The target is an integral membrane protein from Clavicipitaceae, possibly just one domain of it.

Target sequence: MTKSLQVTAASWALISVAHAAAAKDWQSNAKFQTLSRVSRSCARIGWYQGSGFMFISALLNYAWSRNPALLLDPVHKAIAGALVAVMWVSGWRYAKAGVTGNMVAVGAMGALQTYSVFVA

Starting nanobody, numbered sequentially along the chain: QVQLQESGGGLVQAGGSLRLSCAASGNTSGFRVAGWYRQAPGKEREFVAAINEVGSTIYADSVKGRFTISRDNAKNTVYLQMNSLKPEDTAVYYCASVSGAYWGQGTQVTVSS

A model of the two together, with the target as the first chain:
Amino acid sequence: MTKSLQVTAASWALISVAHAAAAKDWQSNAKFQTLSRVSRSCARIGWYQGSGFMFISALLNYAWSRNPALLLDPVHKAIAGALVAVMWVSGWRYAKAGVTGNMVAVGAMGALQTYSVFVA
Amino acid sequence: QVQLQESGGGLVQAGGSLRLSCAASGNTSGFRVAGWYRQAPGKEREFVAAINEVGSTIYADSVKGRFTISRDNAKNTVYLQMNSLKPEDTAVYYCASVSGAYWGQGTQVTVSS
Repeated sequence: MTKSLQVTAASWALISVAHAAAAKDWQSNAKFQTLSRVSRSCARIGWYQGSGFMFISALLNYAWSRNPALLLDPVHKAIAGALVAVMWVSGWRYAKAGVTGNMVAVGAMGALQTYSVFVA
Repeated sequence: QVQLQESGGGLVQAGGSLRLSCAASGNTSGFRVAGWYRQAPGKEREFVAAINEVGSTIYADSVKGRFTISRDNAKNTVYLQMNSLKPEDTAVYYCASVSGAYWGQGTQVTVSS
């Protein structure tokens, strides 16, 4: 359990950085630049809030790796469940949109989180 | 608020068994989730096992299958049955609340080869 939680924490941290770095790939699109100020701002800010979410998830898994007894509290289990739900709902939406790379990434992150908290 | 007293440590040969006890007294409402932790000389304290008030348990990978945590709520006591002991299990074992607010004084477990 402790090692899988450490791997999960490192994986959340890595995907957080990669997610922030990927922002330019879609924000530099010419049609994106023609959107309203509100639409561009919500998309940009929402994207970086997503990176923040992933970093917080890394910190949570690190905290759980230091004290796995926390996962005997139903609130901490629910937090882990919410992390998985966000990833797999995102994966479902990426699959419907045909964005396969993102689908695989978030699906795998959800699977790793499920394994580290609910299986290992 | 809550006072924790460990007992049951000692010297044992590799492959042997010991049973640790942690008796809680005072205001035990803060002891819903109880844990055993251990610290070997020169190393950071590490998690061993935990149990909640309904009997759900969690174990460190290094002790899974060899150690069993249990509790007797009527006695406010938590137990750690340690079987198939190895020299690397040598440490001071602490009973603590999950919050880290309450710790016992520790009991020495020494496993000789």

All structures and binding effects described here are predicted by computation, and none has been measured.

## Positions 33, 98 and 99

What do Val33Ile, Val98Ala and Ser99Tyr do to the starting nanobody? Predicted affinity rises. In CDR3, Ser99 has no lasting contact, whereas tyrosine lies against target Leu70 and His76 and hydrogen-bonds to Asp73. In CDR1, the longer Ile33 keeps target Leu72 and adds Ala69 and Asp73. Ala98 gives up valine's contacts with target Asn67, Ala69 and Leu70. The added contacts plausibly outweigh that loss, and this candidate becomes the template for further edits.

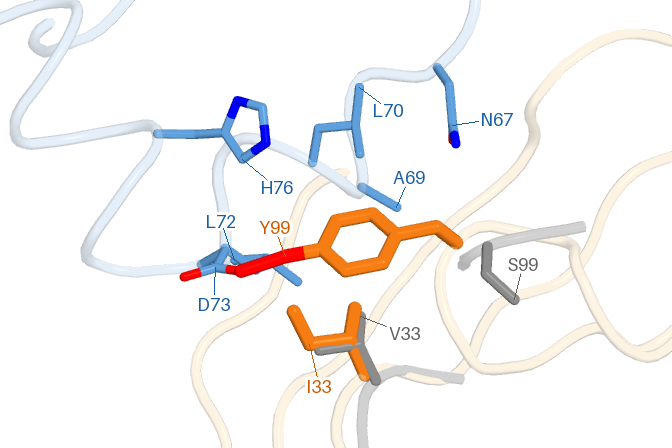
Val33Ile and Ser99Tyr near target Leu70, Leu72, Asp73 and His76, with old side chains gray, new ones orange and target residues blue. Throughout, dashed lines are the polar contacts of just the one model drawn; the text goes by what most predictions agree on, which may be fewer bonds.

## Two edits in CDR2

How does the template respond to Ser56Gln and Ile58Val? The modelled interaction gets stronger. Gln56, like serine, only grazes target Leu72. Val58 keeps target Pro68 and Leu72 while trading Leu71 for Met1. Hydrogen bonds also appear from binder Asp61 to the target's Thr2 backbone, from Ala98's backbone to target Asn67, and from Tyr99 to target His76, suggesting a better-seated binder. Both edits carry forward.

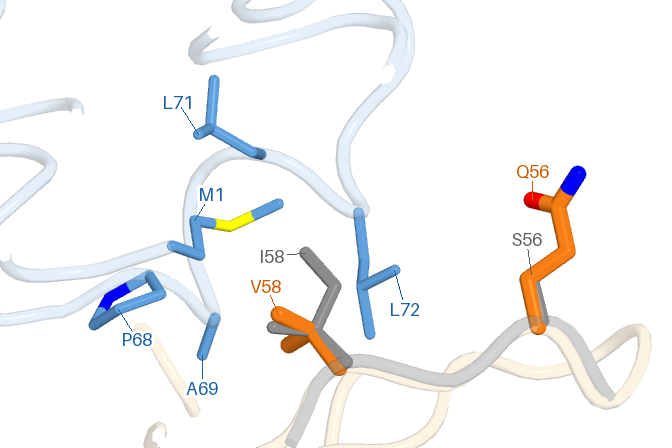
Ile58Val and Ser56Gln beside target Met1, Pro68, Leu71 and Leu72.

## Positive charges in CDR2

What happens with Ala50Arg and Thr57Lys? Computed binding goes down sharply, and the candidate has no reliable docked position. In the template, Ala50 rests on target Ala69, while Thr57 only brushes Leu72. A long, charged arginine probably cannot fit where a methyl group meets the target, though lysine may contribute. The template stays.

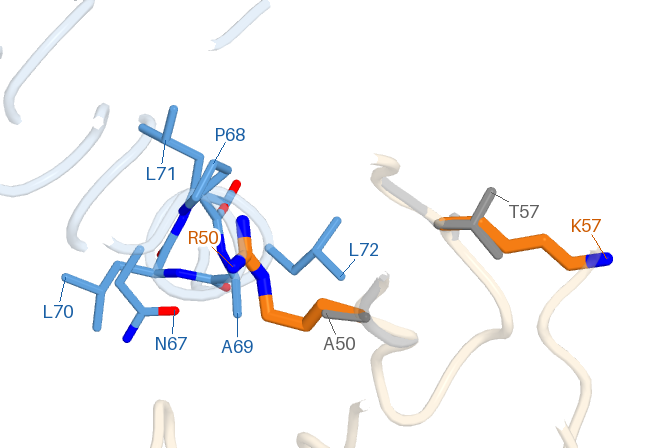
Ala50Arg and Thr57Lys laid onto the template's pose, near target Ala69 and Leu72.

## Proline and phenylalanine

What is the effect of Ala50Pro with Tyr99Phe? Predicted affinity is much lower. Phe99 contacts target Asn67, Ala69, Leu70 and Asp73, but without a hydroxyl it loses the hydrogen bonds to Asp73 and His76. Pro50 keeps target Ala69 and adds Leu72, yet its rigid ring may distort the strand. Binder Phe47 also leaves target Ala69, and Asp61 loses its bonds to the Thr2 and Lys3 backbone. Neither edit is kept.

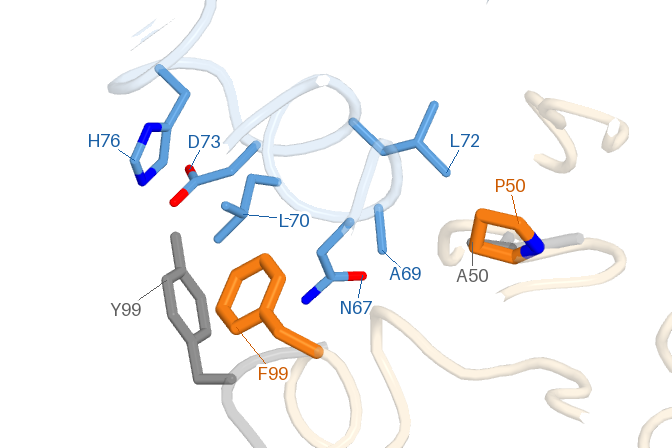
Tyr99Phe and Ala50Pro among target Ala69, Leu70, Leu72, Asp73 and His76.

## Positions 32 and 57

Do Arg32Lys and Thr57Arg make a difference? Computed binding is about the same, so the template stands. Position 32 in CDR1 has no steady contact either way, and Arg57 skims target Leu72 as threonine does. Since a positive charge seems tolerated at 57, Arg50 is the likelier cause of the Ala50Arg and Thr57Lys result.

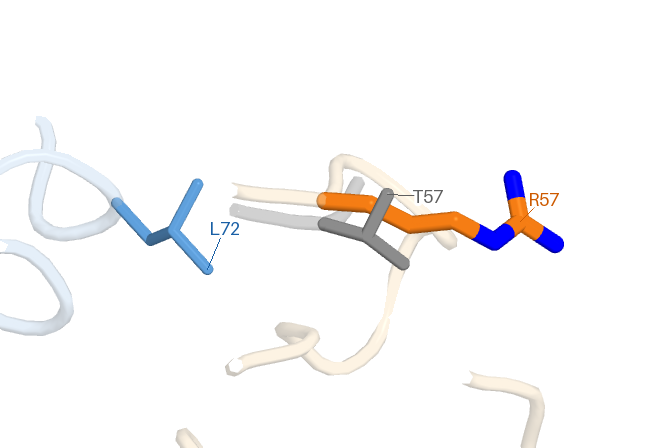
Thr57Arg next to target Leu72.

## Three aspartates

How do Ala50Asp, Thr57Asp and Tyr99Asp fare together? The predicted effect is strongly negative, with no dependable binding pose, and the edits are dropped. Asp50 would press a charge against nonpolar target Ala69. Asp99 would remove the ring from target Leu70 and bring like charge toward Asp73. Either could be costly, while position 57 has little contact to lose.

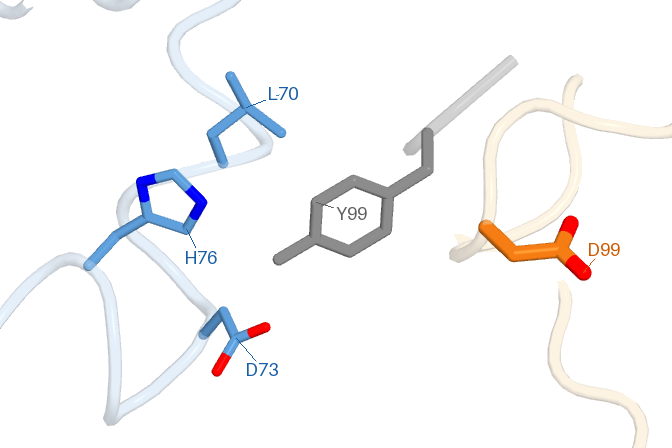
Tyr99Asp laid onto the template's pose, near target Leu70, Asp73 and His76.

## Positions 58 and 98

What follows from Val58Asn and Ala98Val? The modelled interaction gets weaker. Asn58 keeps target Met1 and Leu72 but exchanges packing on Pro68 for a hydrogen bond to its backbone. Val98 adds target Leu70, while binder Asp61 and Tyr99 lose their bonds to target Thr2 and His76, respectively. A polar amide may suit the greasy patch around 58 less well than valine. The template is unchanged.

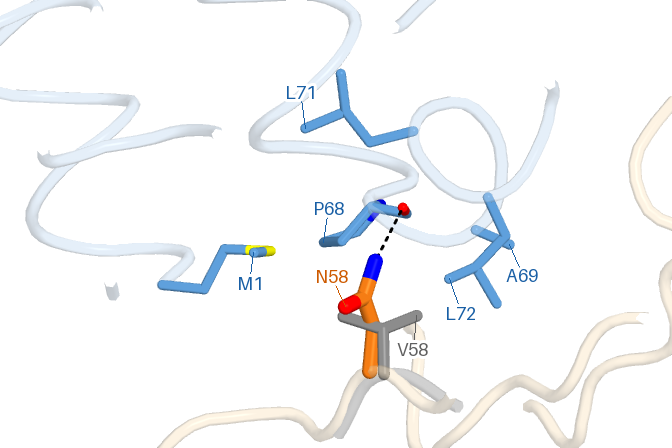
Val58Asn beside target Met1, Pro68 and Leu72.

## Positions 52, 56 and 99

Where do Asn52Tyr, Gln56Glu and Tyr99Phe lead? Predicted affinity falls steeply. In CDR2, Tyr52 touches target Leu72 and Pro74 but lacks asparagine's hydrogen bond to the Leu72 backbone. Phe99 again loses the bonds to target Asp73 and His76, and its backbone takes over from Ala98's in bonding to Asn67. Glu56 gains packing on target Leu72 and a salt bridge to Lys77, apparently too little to compensate. None is adopted.

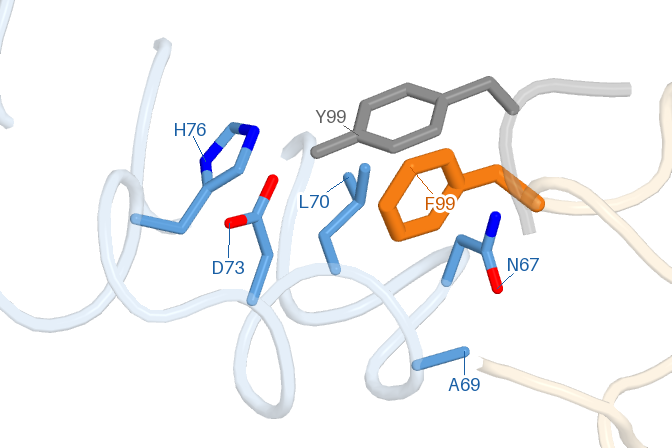
Tyr99Phe near target Asn67, Leu70, Asp73 and His76.

## Tryptophan and methionine

What comes of Ile33Trp and Gln56Met? Computed binding goes down a long way. Trp33 keeps target Leu72, loses Asp73, and both touches Ala69 and bonds to its backbone. Met56 remains marginal. Binder Ala98 and Tyr99 lose their hydrogen bonds to target Asn67 and His76, so the bulky indole may be displacing CDR3. The template remains.

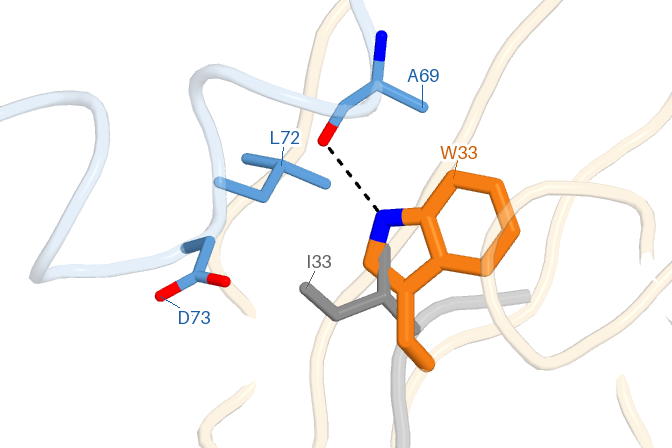
Ile33Trp against target Ala69, Leu72 and Asp73.

## An edit in each CDR

How does a candidate with Ile33Leu, Thr57Val and Tyr99Asn compare? Its predicted affinity is lower, and it is set aside. Leu33 holds target Leu72 but not Asp73, and Val57 stays peripheral. Asn99 loses tyrosine's hold on target Leu70, Asp73 and His76. Asparagine can form hydrogen bonds, but is probably too short to make them here.

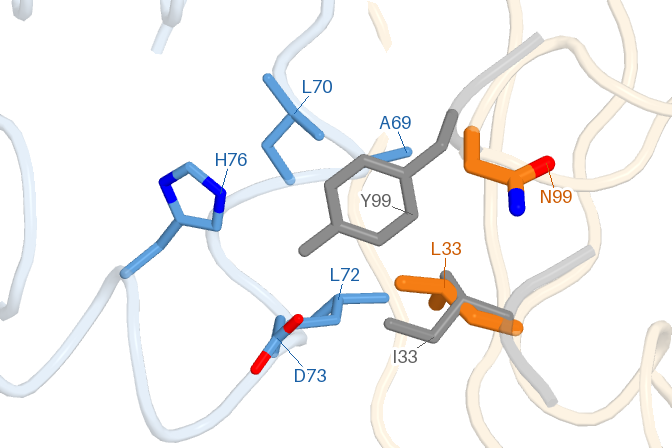
Ile33Leu and Tyr99Asn near target Leu70, Leu72, Asp73 and His76.

## Positions 32, 51 and 98

What do Arg32Tyr, Ile51Trp and Ala98Met bring? The predicted effect is negative. Tyr32 has no steady contact, and Trp51 in CDR2, like isoleucine, hardly meets target Leu72. Met98 loses alanine's packing on target Ala69 and its backbone bond to Asn67. Binder Tyr99 picks up that bond and leans on target Asp73 but releases His76, suggesting that methionine shifts the loop. The template stays.

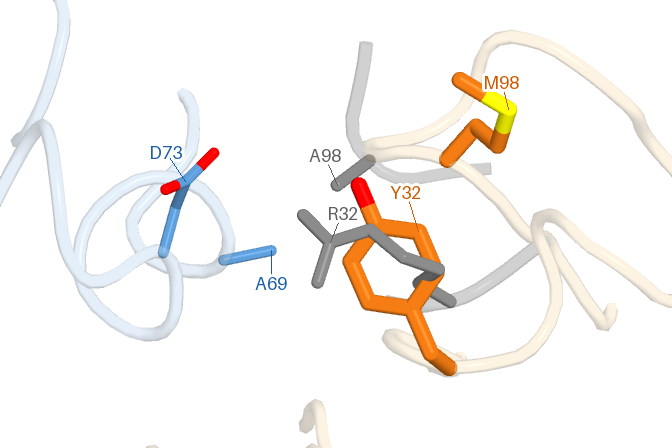
Ala98Met and Arg32Tyr with target Ala69 and Asp73.

## Positions 32 and 101

What happens when Arg32Lys is paired with Ala101Asp? Computed binding goes up, and this candidate becomes the template. Neither position 32 nor position 101 in CDR3 touches the target steadily, before or after, so contacts do not explain the gain. Arg32Lys made no evident difference alongside Thr57Arg, which hints at Asp101, but neither edit is tested alone.

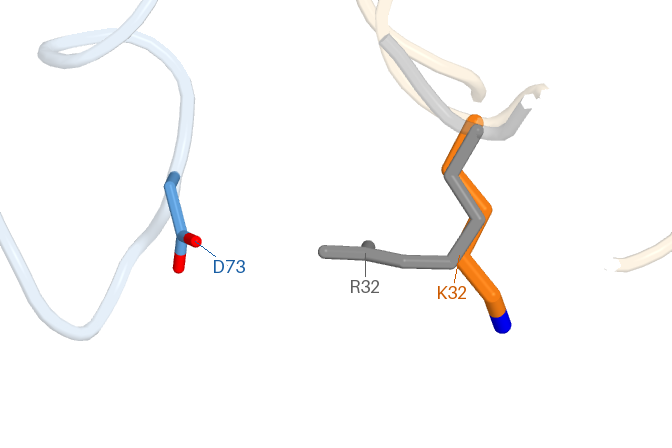
Arg32Lys with target Asp73.

## Aromatic rings at 52 and 99

How do Asn52Tyr and Tyr99Phe fare without an edit at 56? The modelled interaction gets much weaker, and the pair is dropped. Tyr52 again swaps the bond to target Leu72's backbone for contact with Pro74. Phe99 rests on target Leu70 and Asp73 without hydrogen bonds. Ring packing seems a poor substitute for these polar links, and Glu56 is evidently not needed for a large fall.

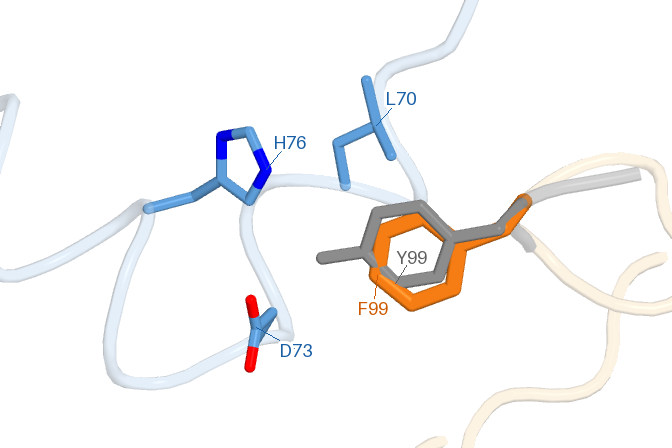
Tyr99Phe beside target Leu70, Asp73 and His76.

## Shorter residues in CDR2

Does anything change with Ala50Gly and Glu53Asp? Predicted affinity is essentially level, so the template is retained. Without the methyl group, Gly50 only grazes target Ala69 and Leu72, and position 53 has no lasting contact in either form. Staying small at 50 seems to matter more than the packing alanine supplies.

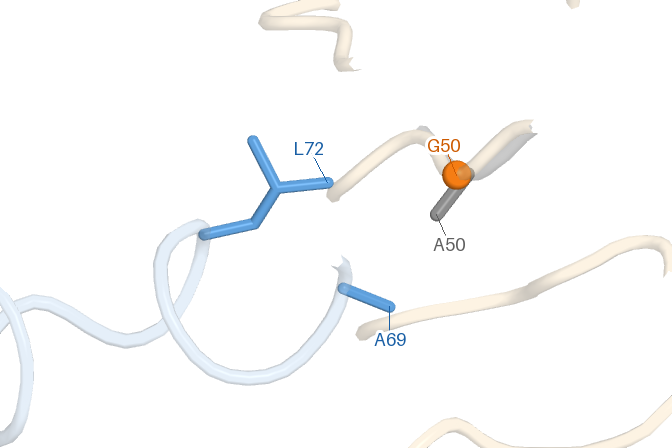
Ala50Gly near target Ala69 and Leu72.

## Leucine and valine

What is the result of Ile33Leu with Asn52Val? Predicted affinity falls markedly. Both new residues touch target Leu72, but Leu33 loses Asp73, and valine's side chain cannot hydrogen-bond to the Leu72 backbone. Binder Ala98 also leaves target Ala69, and Tyr99 loses its bond to His76. The earlier Leu33 candidate fell less, which casts suspicion on Val52. Neither edit is kept.

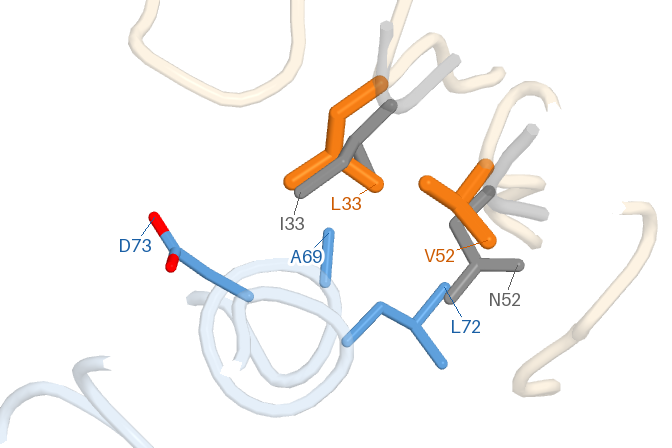
Ile33Leu and Asn52Val around target Leu72 and Asp73.

## Positions 33, 52 and 56

How does the template take Ile33Val, Asn52Asp and Gln56Leu? Computed binding goes down greatly. Val33 keeps target Leu72 but loses Asp73, and Leu56 stays marginal. Asp52 still touches target Leu72 but makes no bond to its backbone. Aspartate has asparagine's shape without its donor group, so position 52 probably needs to donate to a backbone carbonyl. The template stands.

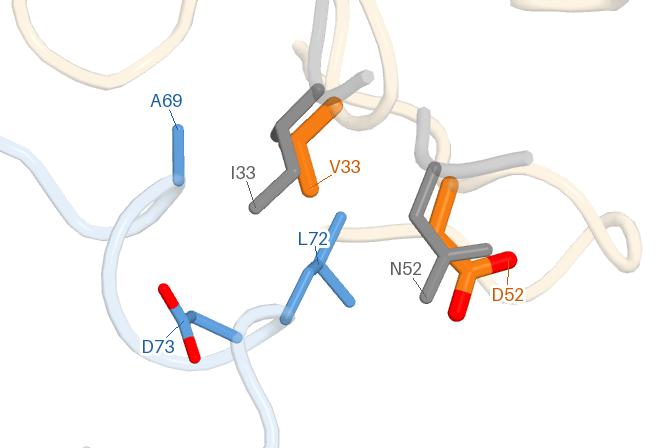
Ile33Val and Asn52Asp around target Leu72 and Asp73.

## Two tyrosines exchanged

What about Tyr59Asn and Tyr99Trp? Predicted affinity is lower, and the edits are not adopted. In CDR2, Asn59 loses tyrosine's faint contact with target Met1. Trp99 covers target Leu70, Asp73 and His76 but hydrogen-bonds to none of them, suggesting that a larger ring does not replace a well-placed hydroxyl.

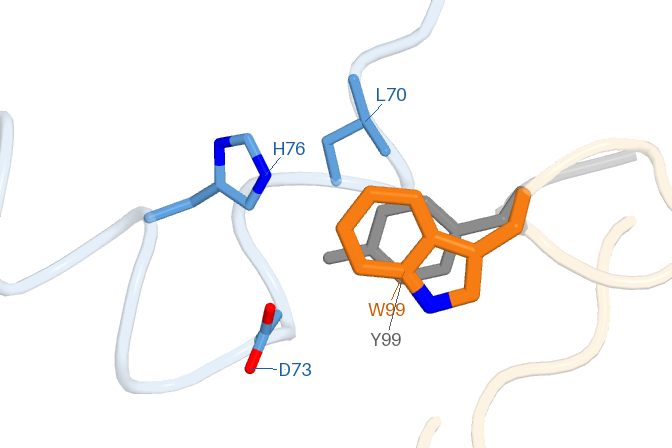
Tyr99Trp against target Leu70, Asp73 and His76.

## Proline and serine

What do Val58Pro and Tyr99Ser do? The predicted effect is heavily negative. Pro58 keeps target Leu72 but loses Met1 and Pro68, while Ser99 has no steady contact. Binder Asn52 also loses its bond to target Leu72's backbone, perhaps because proline disturbs CDR2. Both edits are discarded.

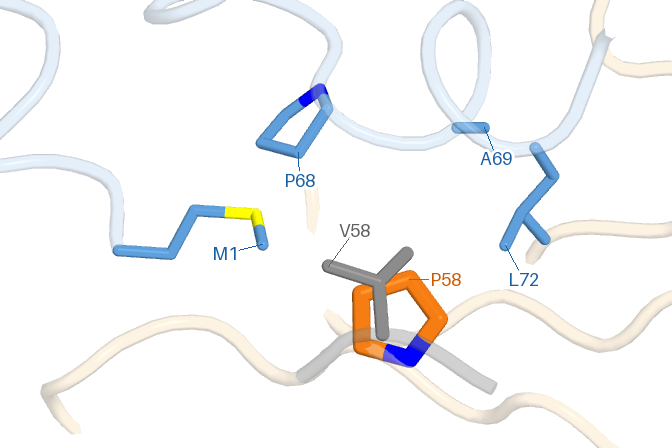
Val58Pro near target Met1, Pro68 and Leu72.

## What the target wants

The best design is the template reached with Arg32Lys and Ala101Asp, which also carries Val33Ile, Ser56Gln, Ile58Val, Val98Ala and Ser99Tyr. Its predicted affinity is much higher than the starting nanobody's, and its interface is modelled with confidence.

Final sequence: QVQLQESGGGLVQAGGSLRLSCAASGNTSGFKIAGWYRQAPGKEREFVAAINEVGQTVYADSVKGRFTISRDNAKNTVYLQMNSLKPEDTAVYYCASAYGDYWGQGTQVTVSS

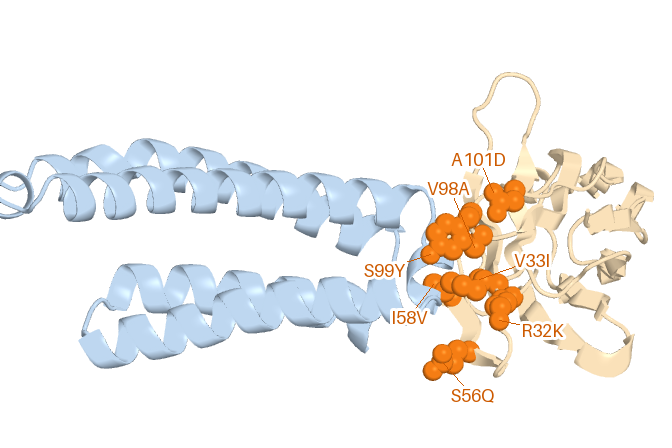
The final complex, with the target pale blue, the binder pale orange and side chains that differ from the start as orange spheres.

The predictions favor a binder that grips the largely helical stretch from target Arg66 to His76, together with the target's N-terminus. Because edits come in groups, each position's preference is an inference.

At binder position 99, they favor tyrosine, which packs on target Leu70 and hydrogen-bonds to Asp73 and His76. At 52, they favor asparagine, bonded to target Leu72's backbone. Medium, branched hydrophobic residues suit the surrounding surface: Ile33 on target Leu72 and Asp73, and Val58 on target Met1, Pro68 and Leu72. Small residues fit best facing target Ala69, with alanine or glycine at 50 and alanine at 98, whose backbone bonds to target Asn67.

The framework contributes too, though no edit tests it. Binder Tyr37 bonds to target Asn67, Glu44 forms a salt bridge with target Arg66, Phe47 covers target Pro68 and Ala69, and Asp61 bonds to the backbone of target Met1 and Lys3. Binder Gln56, Lys32 and Asp101 are worth keeping, although direct contacts do not explain their value, and positions 53 and 57 look more tolerant.

The predictions argue against charge at 50, proline at 50 or 58, a polar residue at 58, bulk at 33 or 98, and giving up the hydrogen bonds of Asn52 or Tyr99 for extra packing.